Reshaping an antibody Fv against a BrnT family toxin

The target was a BrnT family toxin from Chloroflexota, possibly a single domain of it: MWIEDLIWDDYNTEHIAWHQVERREVEEAVWGDVWFKKGPGKKRYYAYSQTREGRYLFVVLDREYDNYFYVVTARDMDDNDKRLYRRGRRR

The starting Fv was: VH: QVQLQQPGAELVKPGASVKLSCKASGYTDYFYKYNWVKQRPGQGLEWIGNILPYNGNTNYNERFKSKATLTVDTSSSTAYMQLSSLTSDDSAVYYCARLPGSYYPLSYWGQGTLVTVSA VL: EIVMTQAAPSVPVTPGESVSISCRSSKSFQSRYQRQYLYWFLQRPGQSPQLLIYRVSKRASGVPDRFSGSGSGTAFTLRISRVEAEDVGVYYCLQSVTPLRTFGAGTKLELK

Structure prediction before any mutation:
Amino acid sequence: MWIEDLIWDDYNTEHIAWHQVERREVEEAVWGDVWFKKGPGKKRYYAYSQTREGRYLFVVLDREYDNYFYVVTARDMDDNDKRLYRRGRRR
Amino acid sequence: QVQLQQPGAELVKPGASVKLSCKASGYTDYFYKYNWVKQRPGQGLEWIGNILPYNGNTNYNERFKSKATLTVDTSSSTAYMQLSSLTSDDSAVYYCARLPGSYYPLSYWGQGTLVTVSA
Amino acid sequence: EIVMTQAAPSVPVTPGESVSISCRSSKSFQSRYQRQYLYWFLQRPGQSPQLLIYRVSKRASGVPDRFSGSGSGTAFTLRISRVEAEDVGVYYCLQSVTPLRTFGAGTKLELK
Repeated sequence: MWIEDLIWDDYNTEHIAWHQVERREVEEAVWGDVWFKKGPGKKRYYAYSQTREGRYLFVVLDREYDNYFYVVTARDMDDNDKRLYRRGRRR
Repeated sequence: QVQLQQPGAELVKPGASVKLSCKASGYTDYFYKYNWVKQRPGQGLEWIGNILPYNGNTNYNERFKSKATLTVDTSSSTAYMQLSSLTSDDSAVYYCARLPGSYYPLSYWGQGTLVTVSA
Repeated sequence: EIVMTQAAPSVPVTPGESVSISCRSSKSFQSRYQRQYLYWFLQRPGQSPQLLIYRVSKRASGVPDRFSGSGSGTAFTLRISRVEAEDVGVYYCLQSVTPLRTFGAGTKLELK
């Protein structure tokens, strides 16, 4: 899957901060070793990755123009997310 | 505060290669792409491509894909563009720039390097 | 590839007048999140390009409020009220919606 850039605004930057996630951490996760899963509908994708410091992040993205993706939310992975992530990377 | 430093001029022979540099100072963000832009004398701006410092990923304008090669050295905060097989059509000013994006509302341009391909 | 068209190659103006510069895209920039990555630059004679407007309508830091941007979809406008002599130069629109960025051909603002 190809991502050209992430779409940021004041809303989504503040929204992920409520989950104690910084924009920089989402960038590290998305531009690093990431596993993607198609979500419901035509636009929704889930990104499973780790920050440089090893934090397990679950990121929800909506595809916009071509390969620009809006960051809908980001949070720590729960145990089920980590299991899916480890299995997905194995492939 | 952010500055992009480019050499002022390069004189090169047809058929040769040249490697242009763009050194960033003041602020270094690995998620802020370097863009390269061509401008022939009296002509408009042409986007060549960009490079993401974090992972080295590049995008190229198709018209420049066989002409330009973009690299970055993050330890020295320097981006490079190599132009190959130079012809007179390559004589131009080449800018490096950090263009605004969804997160970065600011734009920074180097002063440009004048490349002259002399027969 | 998205083609950006600035139909007027030059626009003559008298200092103190207001002018508009148009830019049209070959593809609509509609977005559910209301993000249109359309930018305006000024290149004064002998200088590097300078950002004036980002994301259609937002003025860059230090840009006078006599510069304003508008538009949506495929049609975008830069308006300059009370033109001054130092506004002379070439104005470029840029789309950053796709991986392949494209500039308009430029519109030269000239004093009469």

Heavy and light chain residues carry the prefixes H: and L:, target residues have none, and numbering is sequential along each chain. The site spanned a helical face bearing R23, R24, E27, E28 and W31, and a stretch of strands and loops including W2 to W8, R52, E64, Y65, Y68 and Y70. The heavy chain covered the helical face, the light chain lay near Y65 and Y68, and both reached E4. No binder here was made or assayed; all structures and outcomes were computed.

The first candidate changed Y to R at position L:37, in CDR-L1, and P to A at L:99, in CDR-L3. The tyrosine had grazed I7, and the proline had rested on E4. The pair was predicted to boost binding and became the current lead. In a shifted pose, L:R37 formed a salt bridge with D5, lay against Y68 and hydrogen-bonded to Y65, while the L:A99 backbone bonded to Y68. Pairing the acidic D5 and freeing a backbone amide may both have helped.

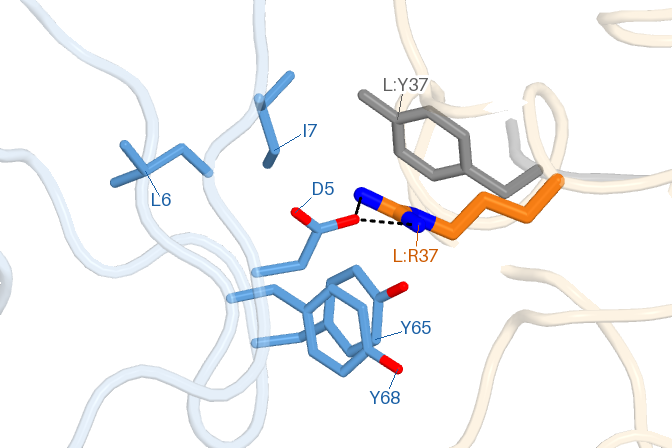
Y to R at L:37 near D5, Y65 and Y68, with the old side chain gray, the new one orange and target residues blue. Only one of the repeated predictions is pictured each time, with dashes for its possible hydrogen bonds; the text counts only contacts that most of the models share.

Next came N to R at H:59, in CDR-H2, and Y to V at H:103, in CDR-H3. The asparagine had hydrogen-bonded to E4, and the tyrosine had lain against W8 and D9. The ranking hardly moved, and the lead stayed. H:R59 made a salt bridge with E4 and H:V103 met W8 and R23, but lost light chain backbone bonds to Y65 and Y68 may have offset any gain.

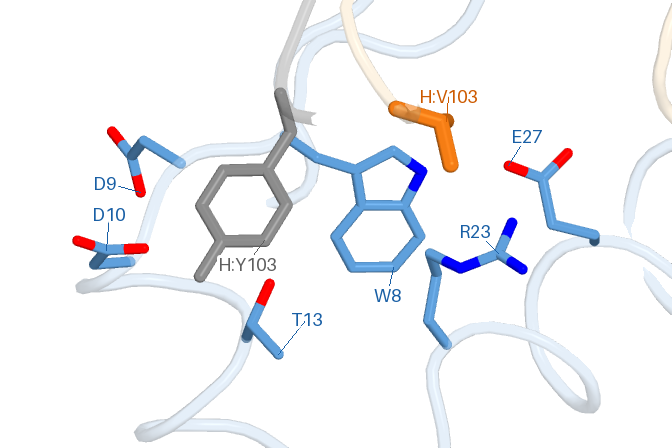
Y to V at H:103, with W8, D9, R23 and E27.

Another candidate combined Y to R at H:30, Y to E at H:103, R to Y at L:37 and T to V at L:98. H:Y30 had touched R52, H:Y103 had met W8 and D9, L:R37 had paired with D5, and the L:T98 backbone had bonded to Y68. This was a far poorer predicted binder, with no reliable pose. Losing the D5 pairing or putting like charges near R52 and D9 could have been responsible.

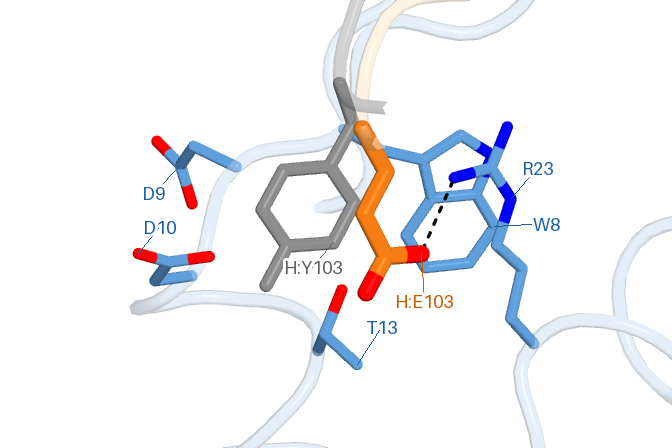
Y to E at H:103, with W8, D9, D10 and R23.

K to H at H:33, in CDR-H1, removed a lysine paired with E4, while Y to K at H:103 replaced the ring beside W8 and D9. Together they were predicted to destabilize the complex. H:K103 found a salt bridge with E27, but the histidine only brushed E4 and D5, and L:R37 lost its bridge to D5. The new ion pair apparently could not repay those losses.

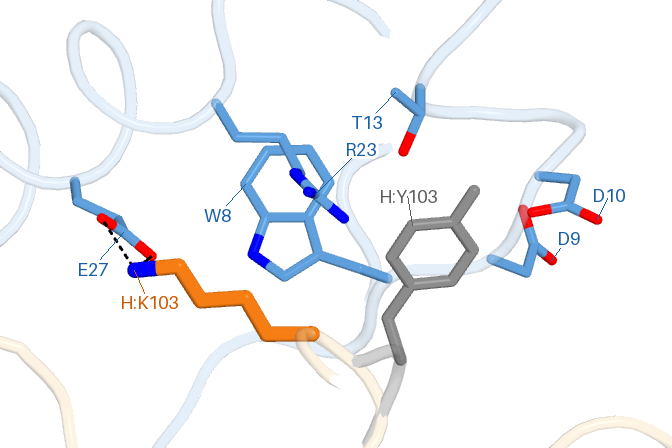
Y to K at H:103, with W8, D9, R23 and E27.

F to L at H:31, in CDR-H1, replaced a ring lying across E27, E28 and W31. Predicted binding rose greatly, making this the current lead. Leucine sat against R24, E27 and E28, and neighboring H:Y30 gained a hydrogen bond to E28. The smaller, branched side chain probably fitted the aliphatic stems of these charged residues better and let the loop settle.

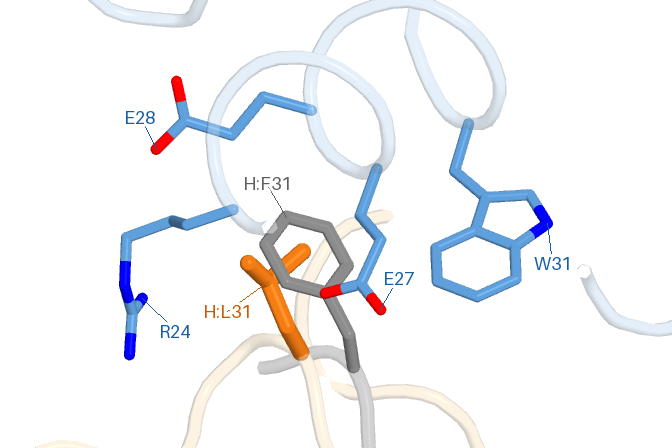
F to L at H:31, with R24, E27, E28 and W31.

N to K at H:59 was then joined by V to L at L:97. The asparagine had bonded to E4, and the valine had held Y65 by packing and a backbone bond. Predicted binding was essentially unchanged, so neither was kept. L:L97 still touched Y65, with its backbone bonded to Y68. H:K59 paired with E4, but H:K33 and L:R101 lost their bridges to it, suggesting that the glutamate had merely swapped partners.

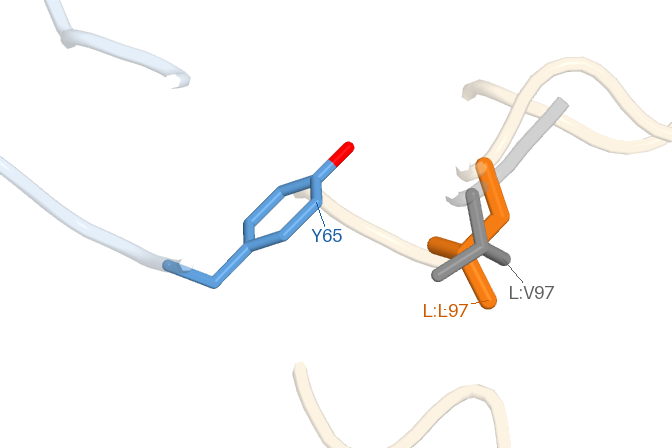
V to L at L:97, beside Y65.

L to M at H:31 came with Y to F at H:54, in CDR-H2. The leucine had met R24, E27 and E28; the tyrosine had lain against E28, W31 and R52 and bonded to the E28 backbone. The candidate ranked worse. Both replacements kept the packing, with methionine adding W31 and phenylalanine G32, but the hydrogen bond was gone. The missing hydroxyl or methionine's greater flexibility may have been the cost.

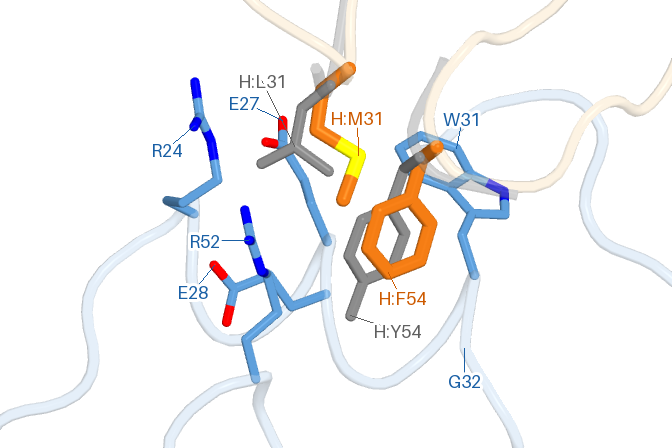
Y to F at H:54 and L to M at H:31, with R24, E27, E28, W31 and R52.

Y to F at H:54 returned alongside T to R at H:28, N to H at H:55 and R to Y at L:37. H:T28 had no lasting contact, H:Y54 and H:N55 had bonded to the backbones of E28 and W31, and L:R37 had paired with D5. Predicted binding diminished sharply, and the Fv could not be placed with confidence. Disturbing polar anchors on both chains was a plausible cause.

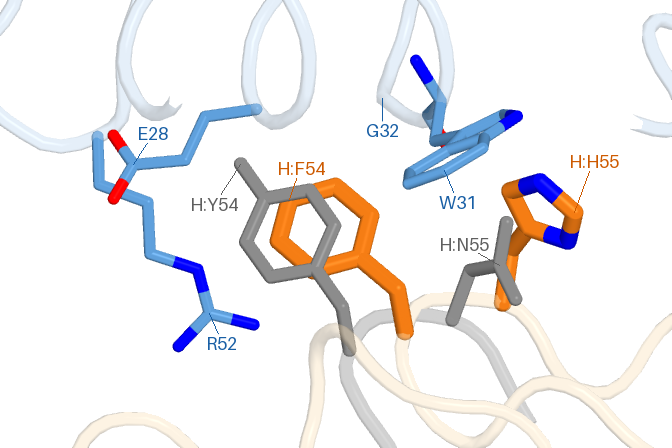
Y to F at H:54 and N to H at H:55, with E28, W31, G32 and R52.

The following candidate carried N to Y at H:59, P to K at H:105, S to G at L:96 and T to S at L:98. H:N59 had bonded to E4, H:P105 had no steady partner, L:S96 had skimmed Y65 and Y68, and the L:T98 backbone had bonded to Y68. It was a better predicted binder and became the current lead. H:Y59 reached W2, the backbones of L:G96 and L:S98 both bonded to Y68, and H:K105 stayed clear of the target. Aromatic packing and a trimmer CDR-L3 may have contributed, though no mutation was isolated.

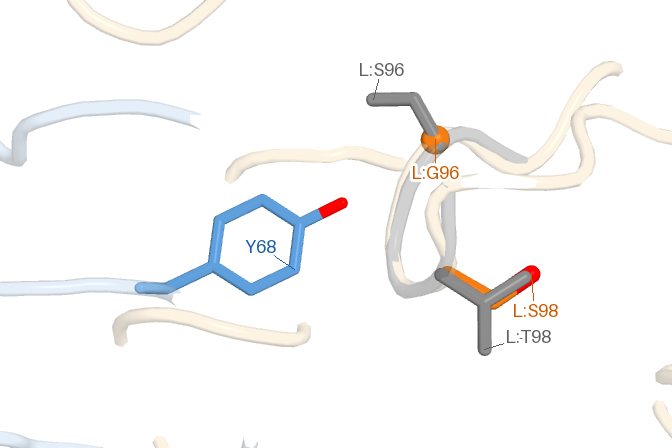
S to G at L:96 and T to S at L:98, beside Y68.

N to R at H:57 and G to S at H:101 altered an asparagine with no stable contact and a glycine just within reach of D5. The candidate ranked level with the lead and was set aside. Serine remained marginal, while arginine touched W2, bonded to the I3 backbone and paired with E4. H:Y59 lost W2 and H:K33 its bond to the E4 backbone, so this again looked like an exchange.

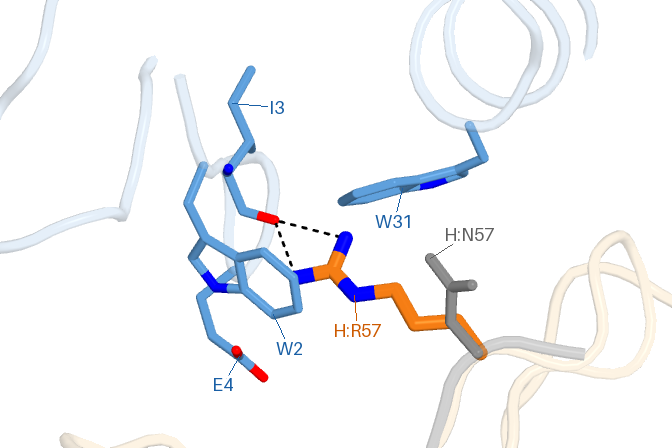
N to R at H:57, with W2, I3, E4 and W31.

Then came Y to W at H:30, L to P at H:31, Y to V at H:54 and Y to R at H:103. H:Y30 had hydrogen-bonded to R24, E28 and R52, H:L31 had met R24 and E27, H:Y54 had covered E28, W31 and R52, and H:Y103 had touched W8 and R23. The set was predicted to destabilize the complex severely, and no dependable pose emerged. Too much of the fit to the helical face had probably changed.

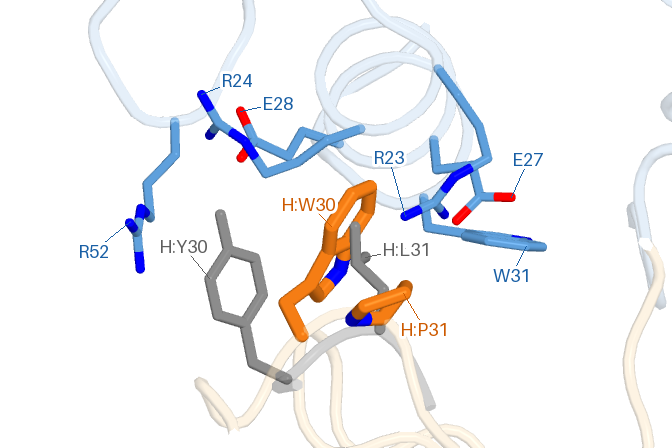
Y to W at H:30 and L to P at H:31, overlaid on the lead's pose, with R24, E27, E28 and R52.

Y to I at H:30 and Y to Q at H:54 replaced the tyrosines around E28 and R52. With them came S to Q at H:102, which had touched I7 and bonded to the W8 backbone, and Y to K at L:33, which had lain against I7, E64 and Y70. This ranked far worse, with no trustworthy placement. The loss of broad aromatic surfaces was a likely factor.

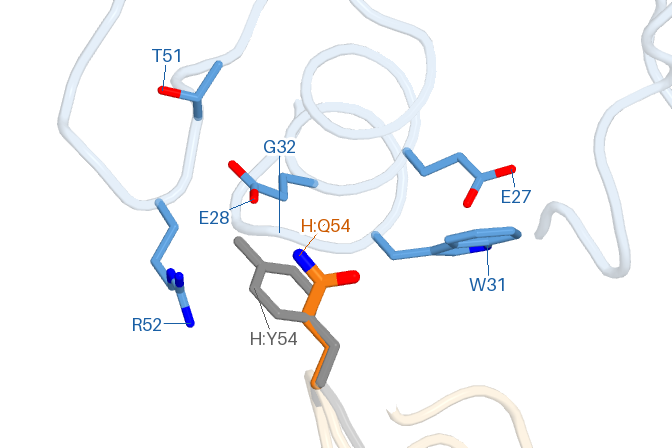
Y to Q at H:54, overlaid on the lead's pose, with E28, W31 and R52.

Y to F at H:103 removed only the hydroxyl from the ring against W8 and R23. Predicted binding held steady, and the lead remained. Phenylalanine kept R23 but lost W8, while H:D29 gained a salt bridge with R24. The hydroxyl appeared dispensable.

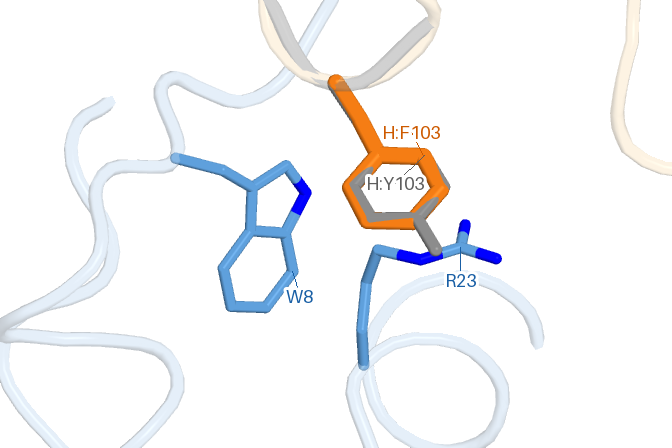
Y to F at H:103, with W8 and R23.

Y to E at H:103 was combined with Q to F at L:34, R to M at L:37 and G to Y at L:96. The old residues had touched, respectively, W8 and R23, Y65, D5 and Y68, and Y68. The result was a much poorer predicted binder. Glutamate scarcely reached R23, phenylalanine stayed on Y65, and methionine turned to I7. L:Y96 bonded to D5 and lay on Y68, but apparently could not make up for the lost salt bridge and packing.

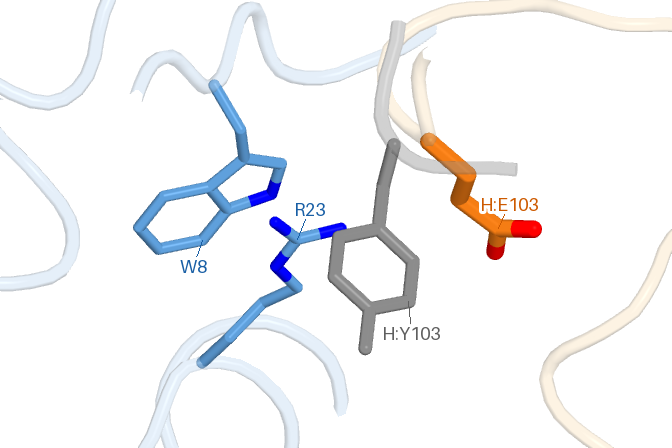
Y to E at H:103, with W8 and R23.

L to T at H:31 and Y to R at H:103 changed the residues lying on R24 and E27, and on W8 and R23. They were predicted to diminish binding. H:R103 kept those neighbors and paired with E27, but threonine shifted to E27, E28 and W31, and H:Y30 lost its hold on E28. That loss suggested the mutations had undone the fit gained with leucine.

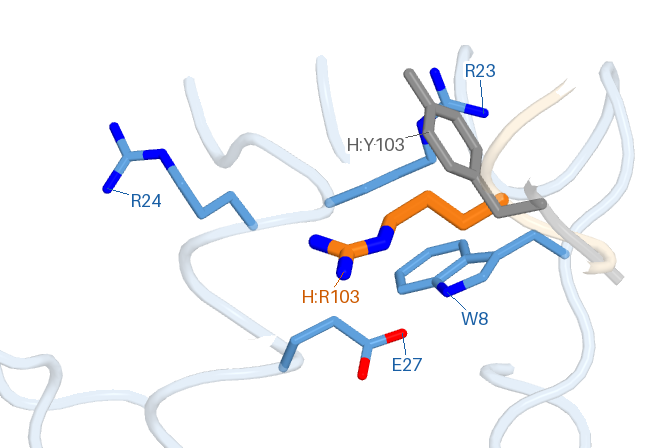
Y to R at H:103, with W8, R23, R24 and E27.

The best design was the lead carrying H:L31, H:Y59, H:K105, L:R37, L:G96, L:S98 and L:A99. It ranked far better than the start and had a confidently predicted interface: VH: QVQLQQPGAELVKPGASVKLSCKASGYTDYLYKYNWVKQRPGQGLEWIGNILPYNGNTYYNERFKSKATLTVDTSSSTAYMQLSSLTSDDSAVYYCARLPGSYYKLSYWGQGTLVTVSA VL: EIVMTQAAPSVPVTPGESVSISCRSSKSFQSRYQRQRLYWFLQRPGQSPQLLIYRVSKRASGVPDRFSGSGSGTAFTLRISRVEAEDVGVYYCLQGVSALRTFGAGTKLELK

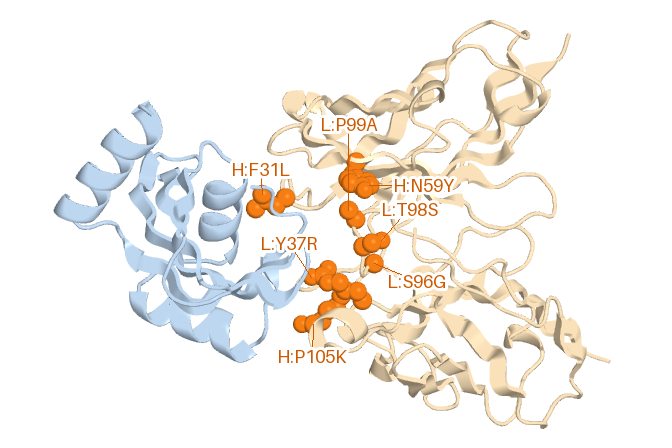
The whole final complex, with the target pale blue, the binder pale orange and side chains differing from the start as orange spheres.

On the helical face, the predictions favored leucine at H:31, the only gain traced to a single mutation, with tyrosines at H:30 and H:54 to pack and hydrogen-bond around E28 and R52. On the strand side, they favored arginine at L:37 for D5, basic H:K33 and L:R101 for E4, aromatics at H:59 and L:33 for W2 and I7, and small CDR-L3 residues presenting their backbone to Y68. Extra positive charge near E4 brought no net gain. H:103 tolerated phenylalanine and, in one pairing, valine. The changes to avoid were a charge at H:103 and replacement of H:Y30, H:L31, H:Y54 or L:R37: these always accompanied poorer predicted binding, though only ever in combination with other mutations.